# Fitting a nanobody to the strand and helices of PqqD

How does a binder cover greasy side chains while satisfying the charges and backbone groups around them? That is the problem posed by this site on the coenzyme PQQ biosynthesis protein PqqD from Pseudomonadota, where a strand lies beside helices bearing both leucines and acidic residues.

The target sequence is: MQIRSVTISPDALFQEISGEGVILDLASSSYFGLDGVGVRLWQLLQSDSNLEAACQQLINEYEVDLEQLREDILTLVGQLSEAGLVIVE

The starting nanobody is: QVQLVESGGGLVQAGGSLRLSCAASGITDSNYYIGWYRQAPGKERELVAGISRRGWLTYYADSVKGRFTISRDNAKNTVYLQMNSLKPEDTAVYYCAAGEFYRGIPDYWGQGTQVTVSS

Folding the sequences together gives this model.
Amino acid sequence: MQIRSVTISPDALFQEISGEGVILDLASSSYFGLDGVGVRLWQLLQSDSNLEAACQQLINEYEVDLEQLREDILTLVGQLSEAGLVIVE
Amino acid sequence: QVQLVESGGGLVQAGGSLRLSCAASGITDSNYYIGWYRQAPGKERELVAGISRRGWLTYYADSVKGRFTISRDNAKNTVYLQMNSLKPEDTAVYYCAAGEFYRGIPDYWGQGTQVTVSS
């Protein structure tokens, strides 16, 4: 099934510090960090849960192979979902 | 042939710092985490910190947040654990491990490196 929507968990508190992202998950009391593309992905998802739109925007911002970037983004979304930080639909 | 080789352990006084290294080779799967686990005598092994393959997502146990920093150098295929403000309760064998995200049992383990923090 293709992921259409990625919604940030209401328990995930995000703050960007010096270009790095810090997430406190209130549900698990776990501390996570985001860096690089991960910070940009999170910021895009904060304003629009449409994953395809976020992927297209990231492709425009970074000079990388389209298929490799999309695969890496899907991997990251899966990791965020397993951590309970996002809800995928 | 995934191989994980830890280094950098040793004896340090409380308040001091150590940097552990994990040289990783043979990891080809796109969905792997490298994690640092520790096991004190008589205790269960616990996940301390983890980092995703690309380094975009990291995890820290509550007991070490703000004191430990995990990072990676993709050119050297090496993951580091910078341990600052060390306390005697950080004394343990530290293992580098690779597997799925932090909720699973890692598929591969290093040999472990001893960290001893004296008061």

Residues are numbered sequentially along each chain, without an antibody numbering scheme. Every structure here is computed, as is every effect on binding; nothing has been measured. Each candidate is made from the current lead and compared with it.

## The acidic helix and the strand edge

If I introduce R54Y in the binder's CDR2, does predicted binding go down? Yes, it drops sharply. R54 rests against the target's D72 and forms a salt bridge with it, whereas the tyrosine variant has no reliable pose. A neutral ring cannot pair with that charge, which probably explains the loss.

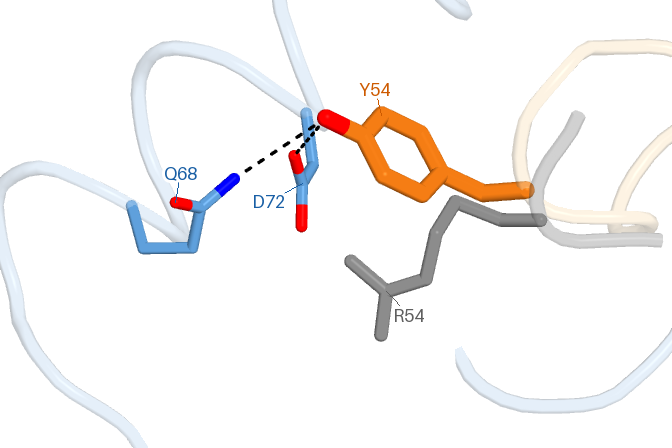
R54Y near target Q68 and D72, with the old side chain gray, the new one orange and target residues blue. Throughout, dashed lines are the polar contacts of just the one model drawn; the description keeps to bonds found in a majority of the models.

What is your best estimate for W56Y with T58Y: stronger, weaker or unchanged? Weaker, by this prediction, and without a trustworthy pose. In CDR2, W56 packs against target V37, D72 and L76 and hydrogen-bonds backbone to backbone with D35, while T58 bonds to target G33. A smaller ring at 56 or added bulk at 58 could disturb this pairing.

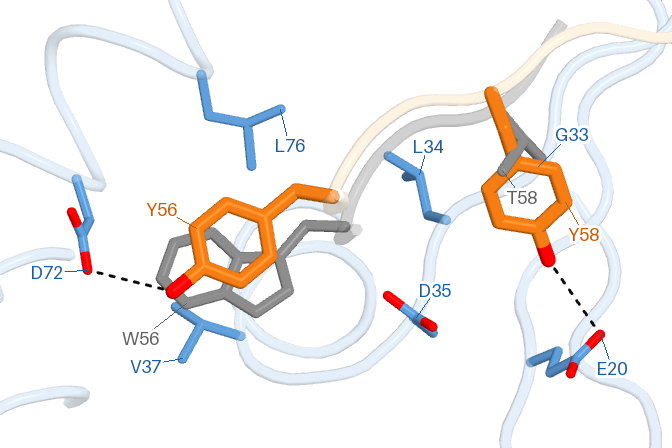
W56Y and T58Y with target G33, D35, V37, D72 and L76.

What does T58A do to binding? Nothing notable; the prediction holds steady. Alanine keeps the backbone bond to target G33 and loses threonine's additional bond, so the hydroxyl appears dispensable. The starting design remains the current lead.

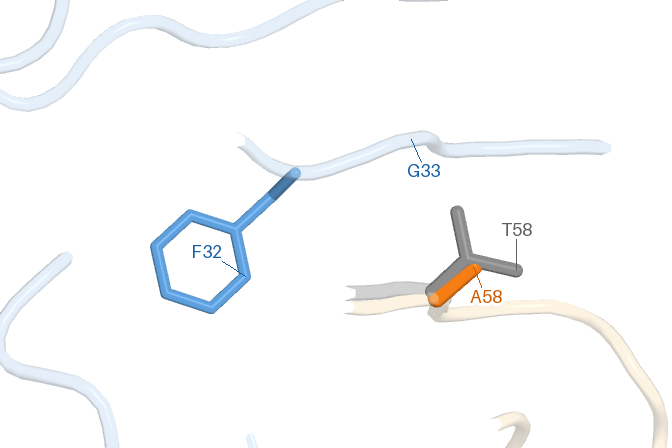
T58A beside target F32 and G33.

## CDR1 and the hydrophobic patch

Which better describes the variant with S30R and Y33I in CDR1, a stronger binder or a weaker one? A stronger one, as modelled, and it becomes the current lead. The binder's S30 only grazed target E71 and T75, but arginine forms salt bridges with E71 and D72. I33 gives up most of tyrosine's packing on target Q79, while the binder's N31 backbone bonds to Q79 and its D62 meets target Y31. The new charge pairing is a plausible cause, though the substitutions are not separated.

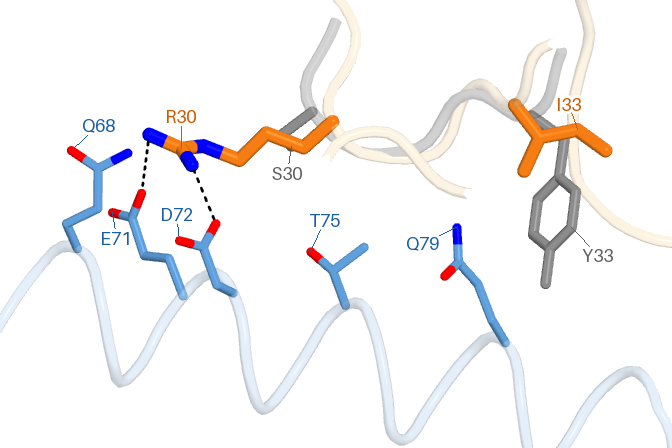
S30R and Y33I with target E71, D72, T75 and Q79.

Does W56Y alone do anything to binding? Yes, it greatly weakens predicted binding, leaving no dependable pose. Tyrosine is still aromatic, but it is smaller and carries a hydroxyl, so it probably covers target V37 and L76 less well than the broad indole.

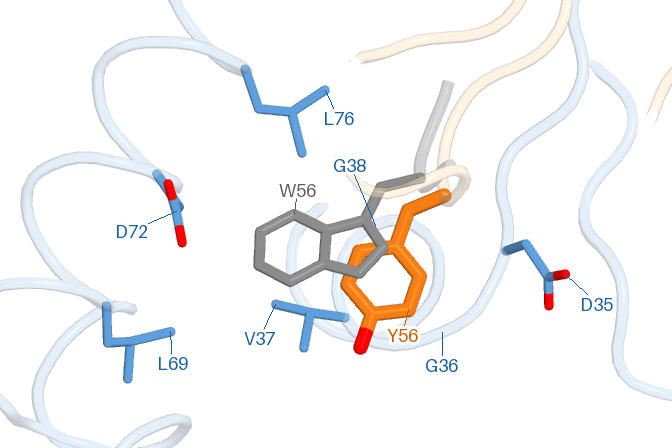
W56Y laid onto the earlier design's pose, near target D35, V37, D72 and L76.

After N31R, W56L and Y102V, how well does this nanobody bind? Probably far less well, by the prediction, which settles on no clear pose. N31 had bonded through its backbone to target Q79, and Y102 in CDR3 only brushed F32 and A83. Losing the tryptophan's packing is a likely contributor, given the previous candidate.

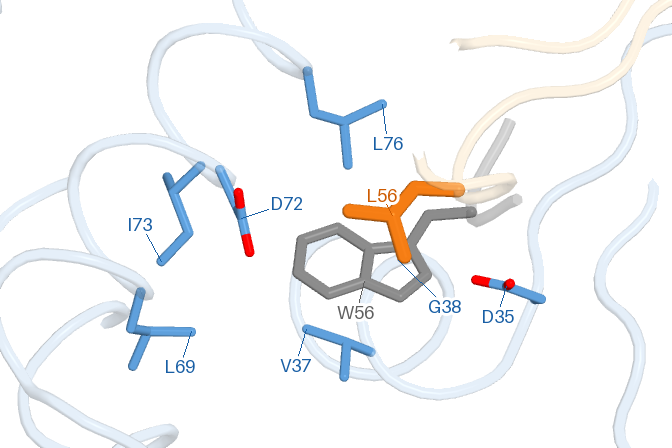
W56L among target V37, L69, D72 and L76.

If I introduce W56R, L57R and F101R, does predicted binding go down? Yes, steeply, and the pose becomes uncertain. F101 has no lasting contact in the current lead, but L57 in CDR2 nestles among target F32, L76, Q79 and L80. Arginines at 56 and 57 would put charge against largely nonpolar surface, which is presumably costly even on an acidic target.

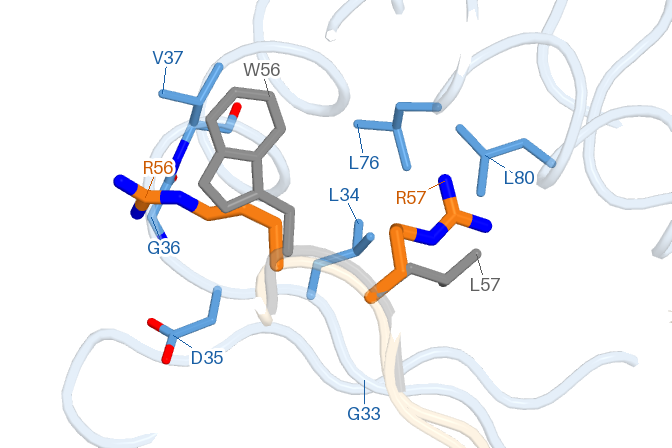
L57R and W56R laid onto the earlier design's pose, near target L34, V37, L76 and L80.

Would you estimate that R30Q, N31Q and L57K together strengthen, weaken or preserve binding? They weaken it greatly, by this estimate, and no firm pose emerges. Glutamine cannot reproduce R30's salt bridges with target E71 and D72, and lysine brings charge to the leucine's greasy seat. Either could matter, as could lengthening residue 31 beside target Q79.

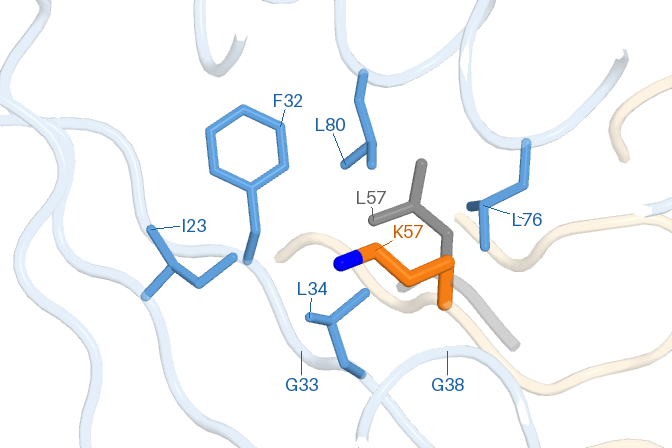
L57K laid onto the earlier design's pose, near target F32, L34, L76 and L80.

What do S52N, L57M and F101K do to binding? They strengthen it in the prediction, and all are carried forward. In CDR2, N52 hydrogen-bonds to target Q79, which serine hardly reached, and M57 keeps leucine's partners while adding L34. In CDR3, K101 lies against target E82, a sensible neighbour for a positive charge. The binder's N31 also gains packing and a hydrogen bond with target T75. No single substitution can claim the gain.

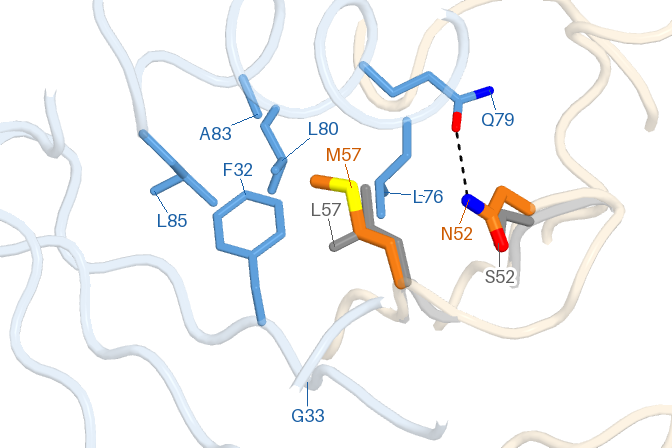
L57M and S52N with target F32, L76, Q79 and L80.

## The polar rim

Is the variant with R30K, N52D and Y59W a stronger binder than the current lead, or a weaker one? A much weaker one, as computed. R30, which by now hydrogen-bonds to target Q68, gives way to a lysine paired with E71. W59 in CDR2 packs against target F32, as tyrosine did. D52 loses the bond to target Q79 and just skims L76. An acid near this acidic helix may be the liability, and the new salt bridge does not rescue the candidate.

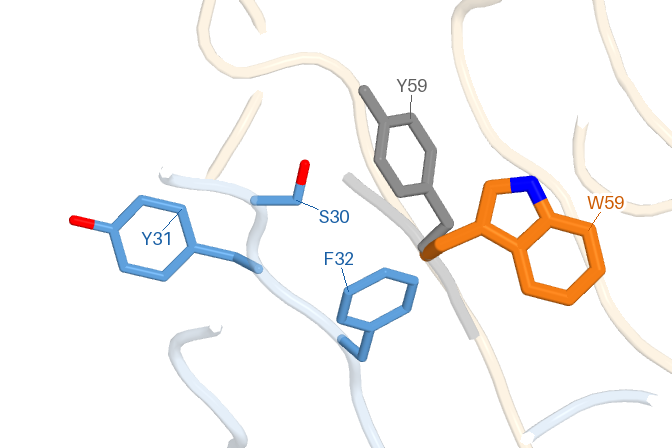
Y59W beside target S30, Y31 and F32.

Does N31T do anything at all to binding? Yes, predicted binding falls heavily, with no convincing pose. The binder's N31 packs against target T75, hydrogen-bonds to it, and reaches Q79 through its backbone. Threonine branches close to the backbone and may crowd this spot or reshape CDR1.

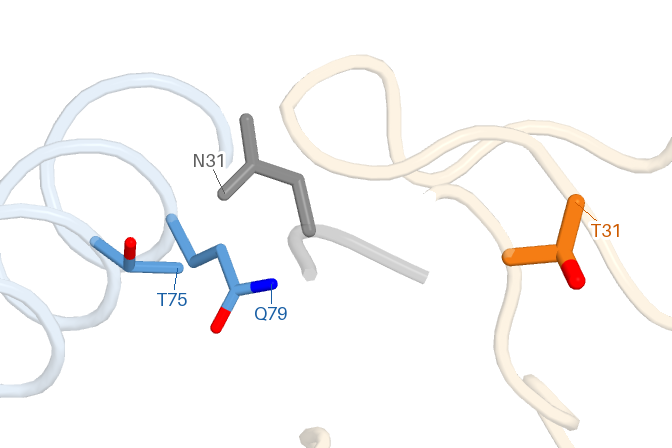
N31T laid onto the earlier design's pose, beside target T75 and Q79.

After R30S, N52H and Y59F, how well should this nanobody bind? Far less well, the prediction suggests, and its placement is unresolved. Serine is probably too short for R30's bond to target Q68, and histidine may not reproduce N52's bond to Q79. F59 keeps a ring that could meet target F32, but the individual effects are unknown.

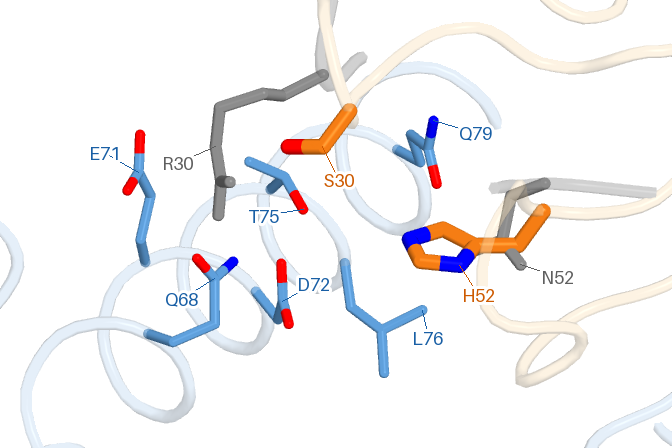
N52H and R30S with target Q68, D72, T75 and Q79.

If I introduce R30N and M57D, does predicted binding go down? Yes, by a wide margin, with no credible pose. Asparagine shortens the reach toward target Q68. Aspartate replaces methionine among target F32, L34, L76 and L80, where burying a carboxylate is likely to be expensive.

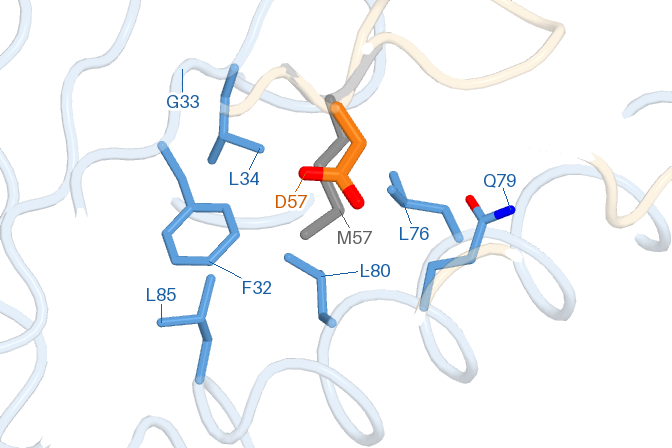
M57D laid onto the earlier design's pose, among target F32, L34, L76 and L80.

What is your estimate for R30W, Y59F and Y102H: stronger, weaker or unchanged? Much weaker, by this computation, and the pose is doubtful. Before the change, R30 bonded to target Q68, Y59 leaned on F32 and Y102 grazed E82. Trading a flexible cation for a bulky ring beside the acidic helix is one possible cause.

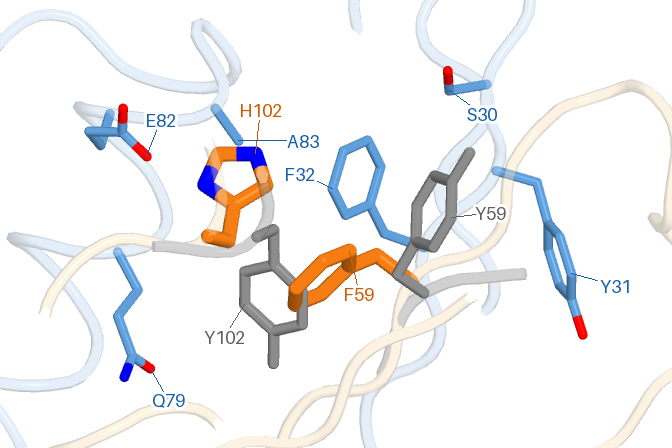
Y102H and Y59F with target F32, Q79, E82 and A83.

What do N31S, R53S and M57L do to binding? They strengthen predicted binding and give us a new current lead. S31 keeps the backbone bond to target Q79 but lets go of T75, S53 in CDR2 abandons a salt bridge with D72, and L57 touches the same residues as methionine. The binder's N52 gains packing on Q79, while W56 loses it on L76. These contacts do not explain the gain. They do suggest that threonine's earlier problem at 31 was its shape more than the loss of T75.

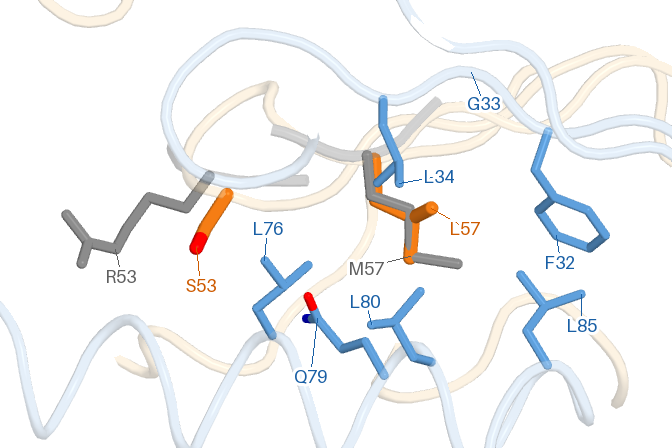
M57L and R53S with target F32, L34, L76, Q79 and L80.

## The strand and its neighbours

Does Y59Q make a stronger binder or a weaker one? A stronger one, as predicted, and it is carried forward. Tyrosine packed against target S30 and F32; glutamine keeps the F32 contact and hydrogen-bonds to S30. Framework residue D62 now packs on target S29 and pairs with its backbone, and W56 regains L76, though N52 loses its packing on Q79. The slimmer, polar side chain seems to let the binder settle further along the strand.

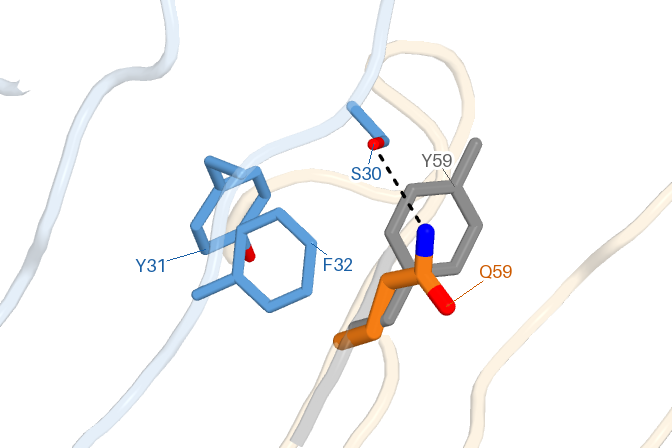
Y59Q beside target S30, Y31 and F32.

Does T58G do anything to binding? Yes, it weakens it severely in the model, and no reliable pose remains. Alanine was tolerated here in the starting design, so the missing hydroxyl is an unlikely explanation. Glycine's flexibility may instead loosen the backbone that pairs with target G33.

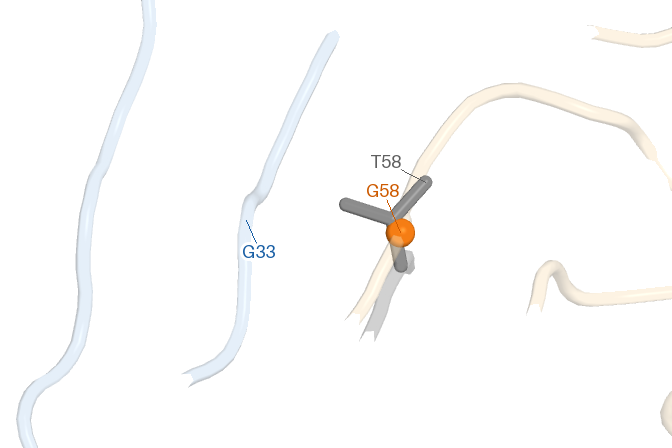
T58G laid onto the earlier design's pose, beside target G33.

After R30Q and I33N, how well does this nanobody bind? Probably much less well, according to the prediction. R30 now packs on target Q68 and forms a salt bridge with D72, whereas Q30 holds no steady contact. N33 bonds to target Q79, which isoleucine only brushed, and N52 regains packing there. However, the binder's S31 loses its bond to Q79, W56 its packing on L76, and Q59 its bond to target S30. The new hydrogen bond apparently cannot offset this wider loosening.

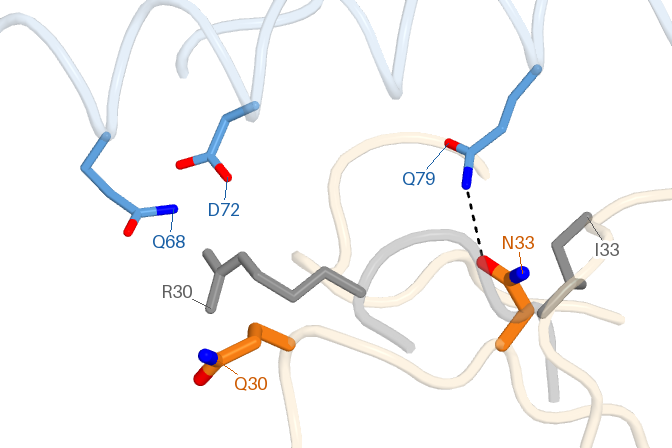
R30Q and I33N with target Q68, D72 and Q79.

If I introduce L57R, T58Y and Y102F, does predicted binding go down? Yes, it drops sharply, without a dependable pose. Charge again enters the hydrophobic seat at 57, and a large ring replaces threonine beside target G33. Y102 had packed on target F32, Q79 and A83 and bonded through its backbone to E82. Phenylalanine could in principle do the same, so suspicion falls mainly on CDR2.

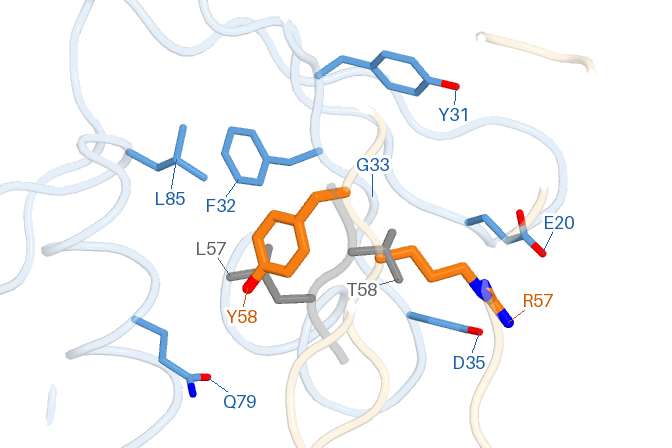
L57R and T58Y laid onto the earlier design's pose, near target Y31, F32, G33 and Q79.

## The whole interface

The best design is the lead that gained Y59Q. It differs from the start by S30R, N31S, Y33I, S52N, R53S, Y59Q and F101K, and is predicted to bind far better, with a confidently modelled interface.

Its sequence is: QVQLVESGGGLVQAGGSLRLSCAASGITDRSYIIGWYRQAPGKERELVAGINSRGWLTQYADSVKGRFTISRDNAKNTVYLQMNSLKPEDTAVYYCAAGEKYRGIPDYWGQGTQVTVSS

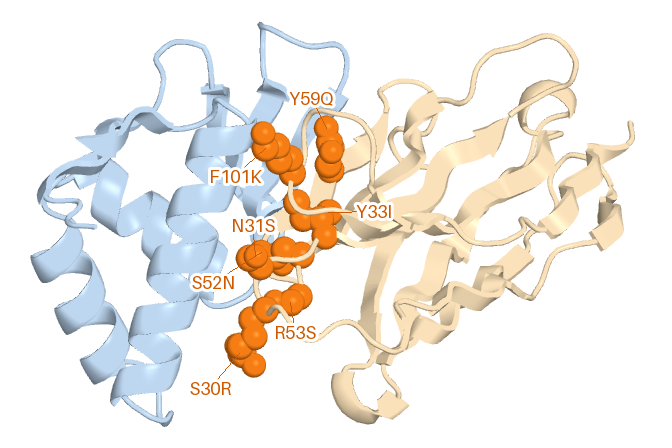
The final complex, with the target pale blue, the binder pale orange and side chains that differ from the start as orange spheres.

So what does this target want? The predictions favor backbone pairing of binder residues 56, 58, 60 and 62 with target D35, G33, Y31 and S29. Along that stretch they favor tryptophan at 56, leucine or methionine at 57, a small side chain such as threonine or alanine at 58, and glutamine at 59.

Against the helices they favor arginines at binder positions 30 and 54 for target D72, although the arginine at 53 can be spared. Asparagine at 52 and an unbranched serine or asparagine at 31 serve target Q79, while K101, Y102 and R103 cover the region around E82 and A83.

They disfavor tyrosine at 54 or 56, threonine at 31 and glycine at 58. Charge at 57, bulk at 58, an acid at 52 and replacing R30 also look unfavorable, though that evidence comes only from combined substitutions.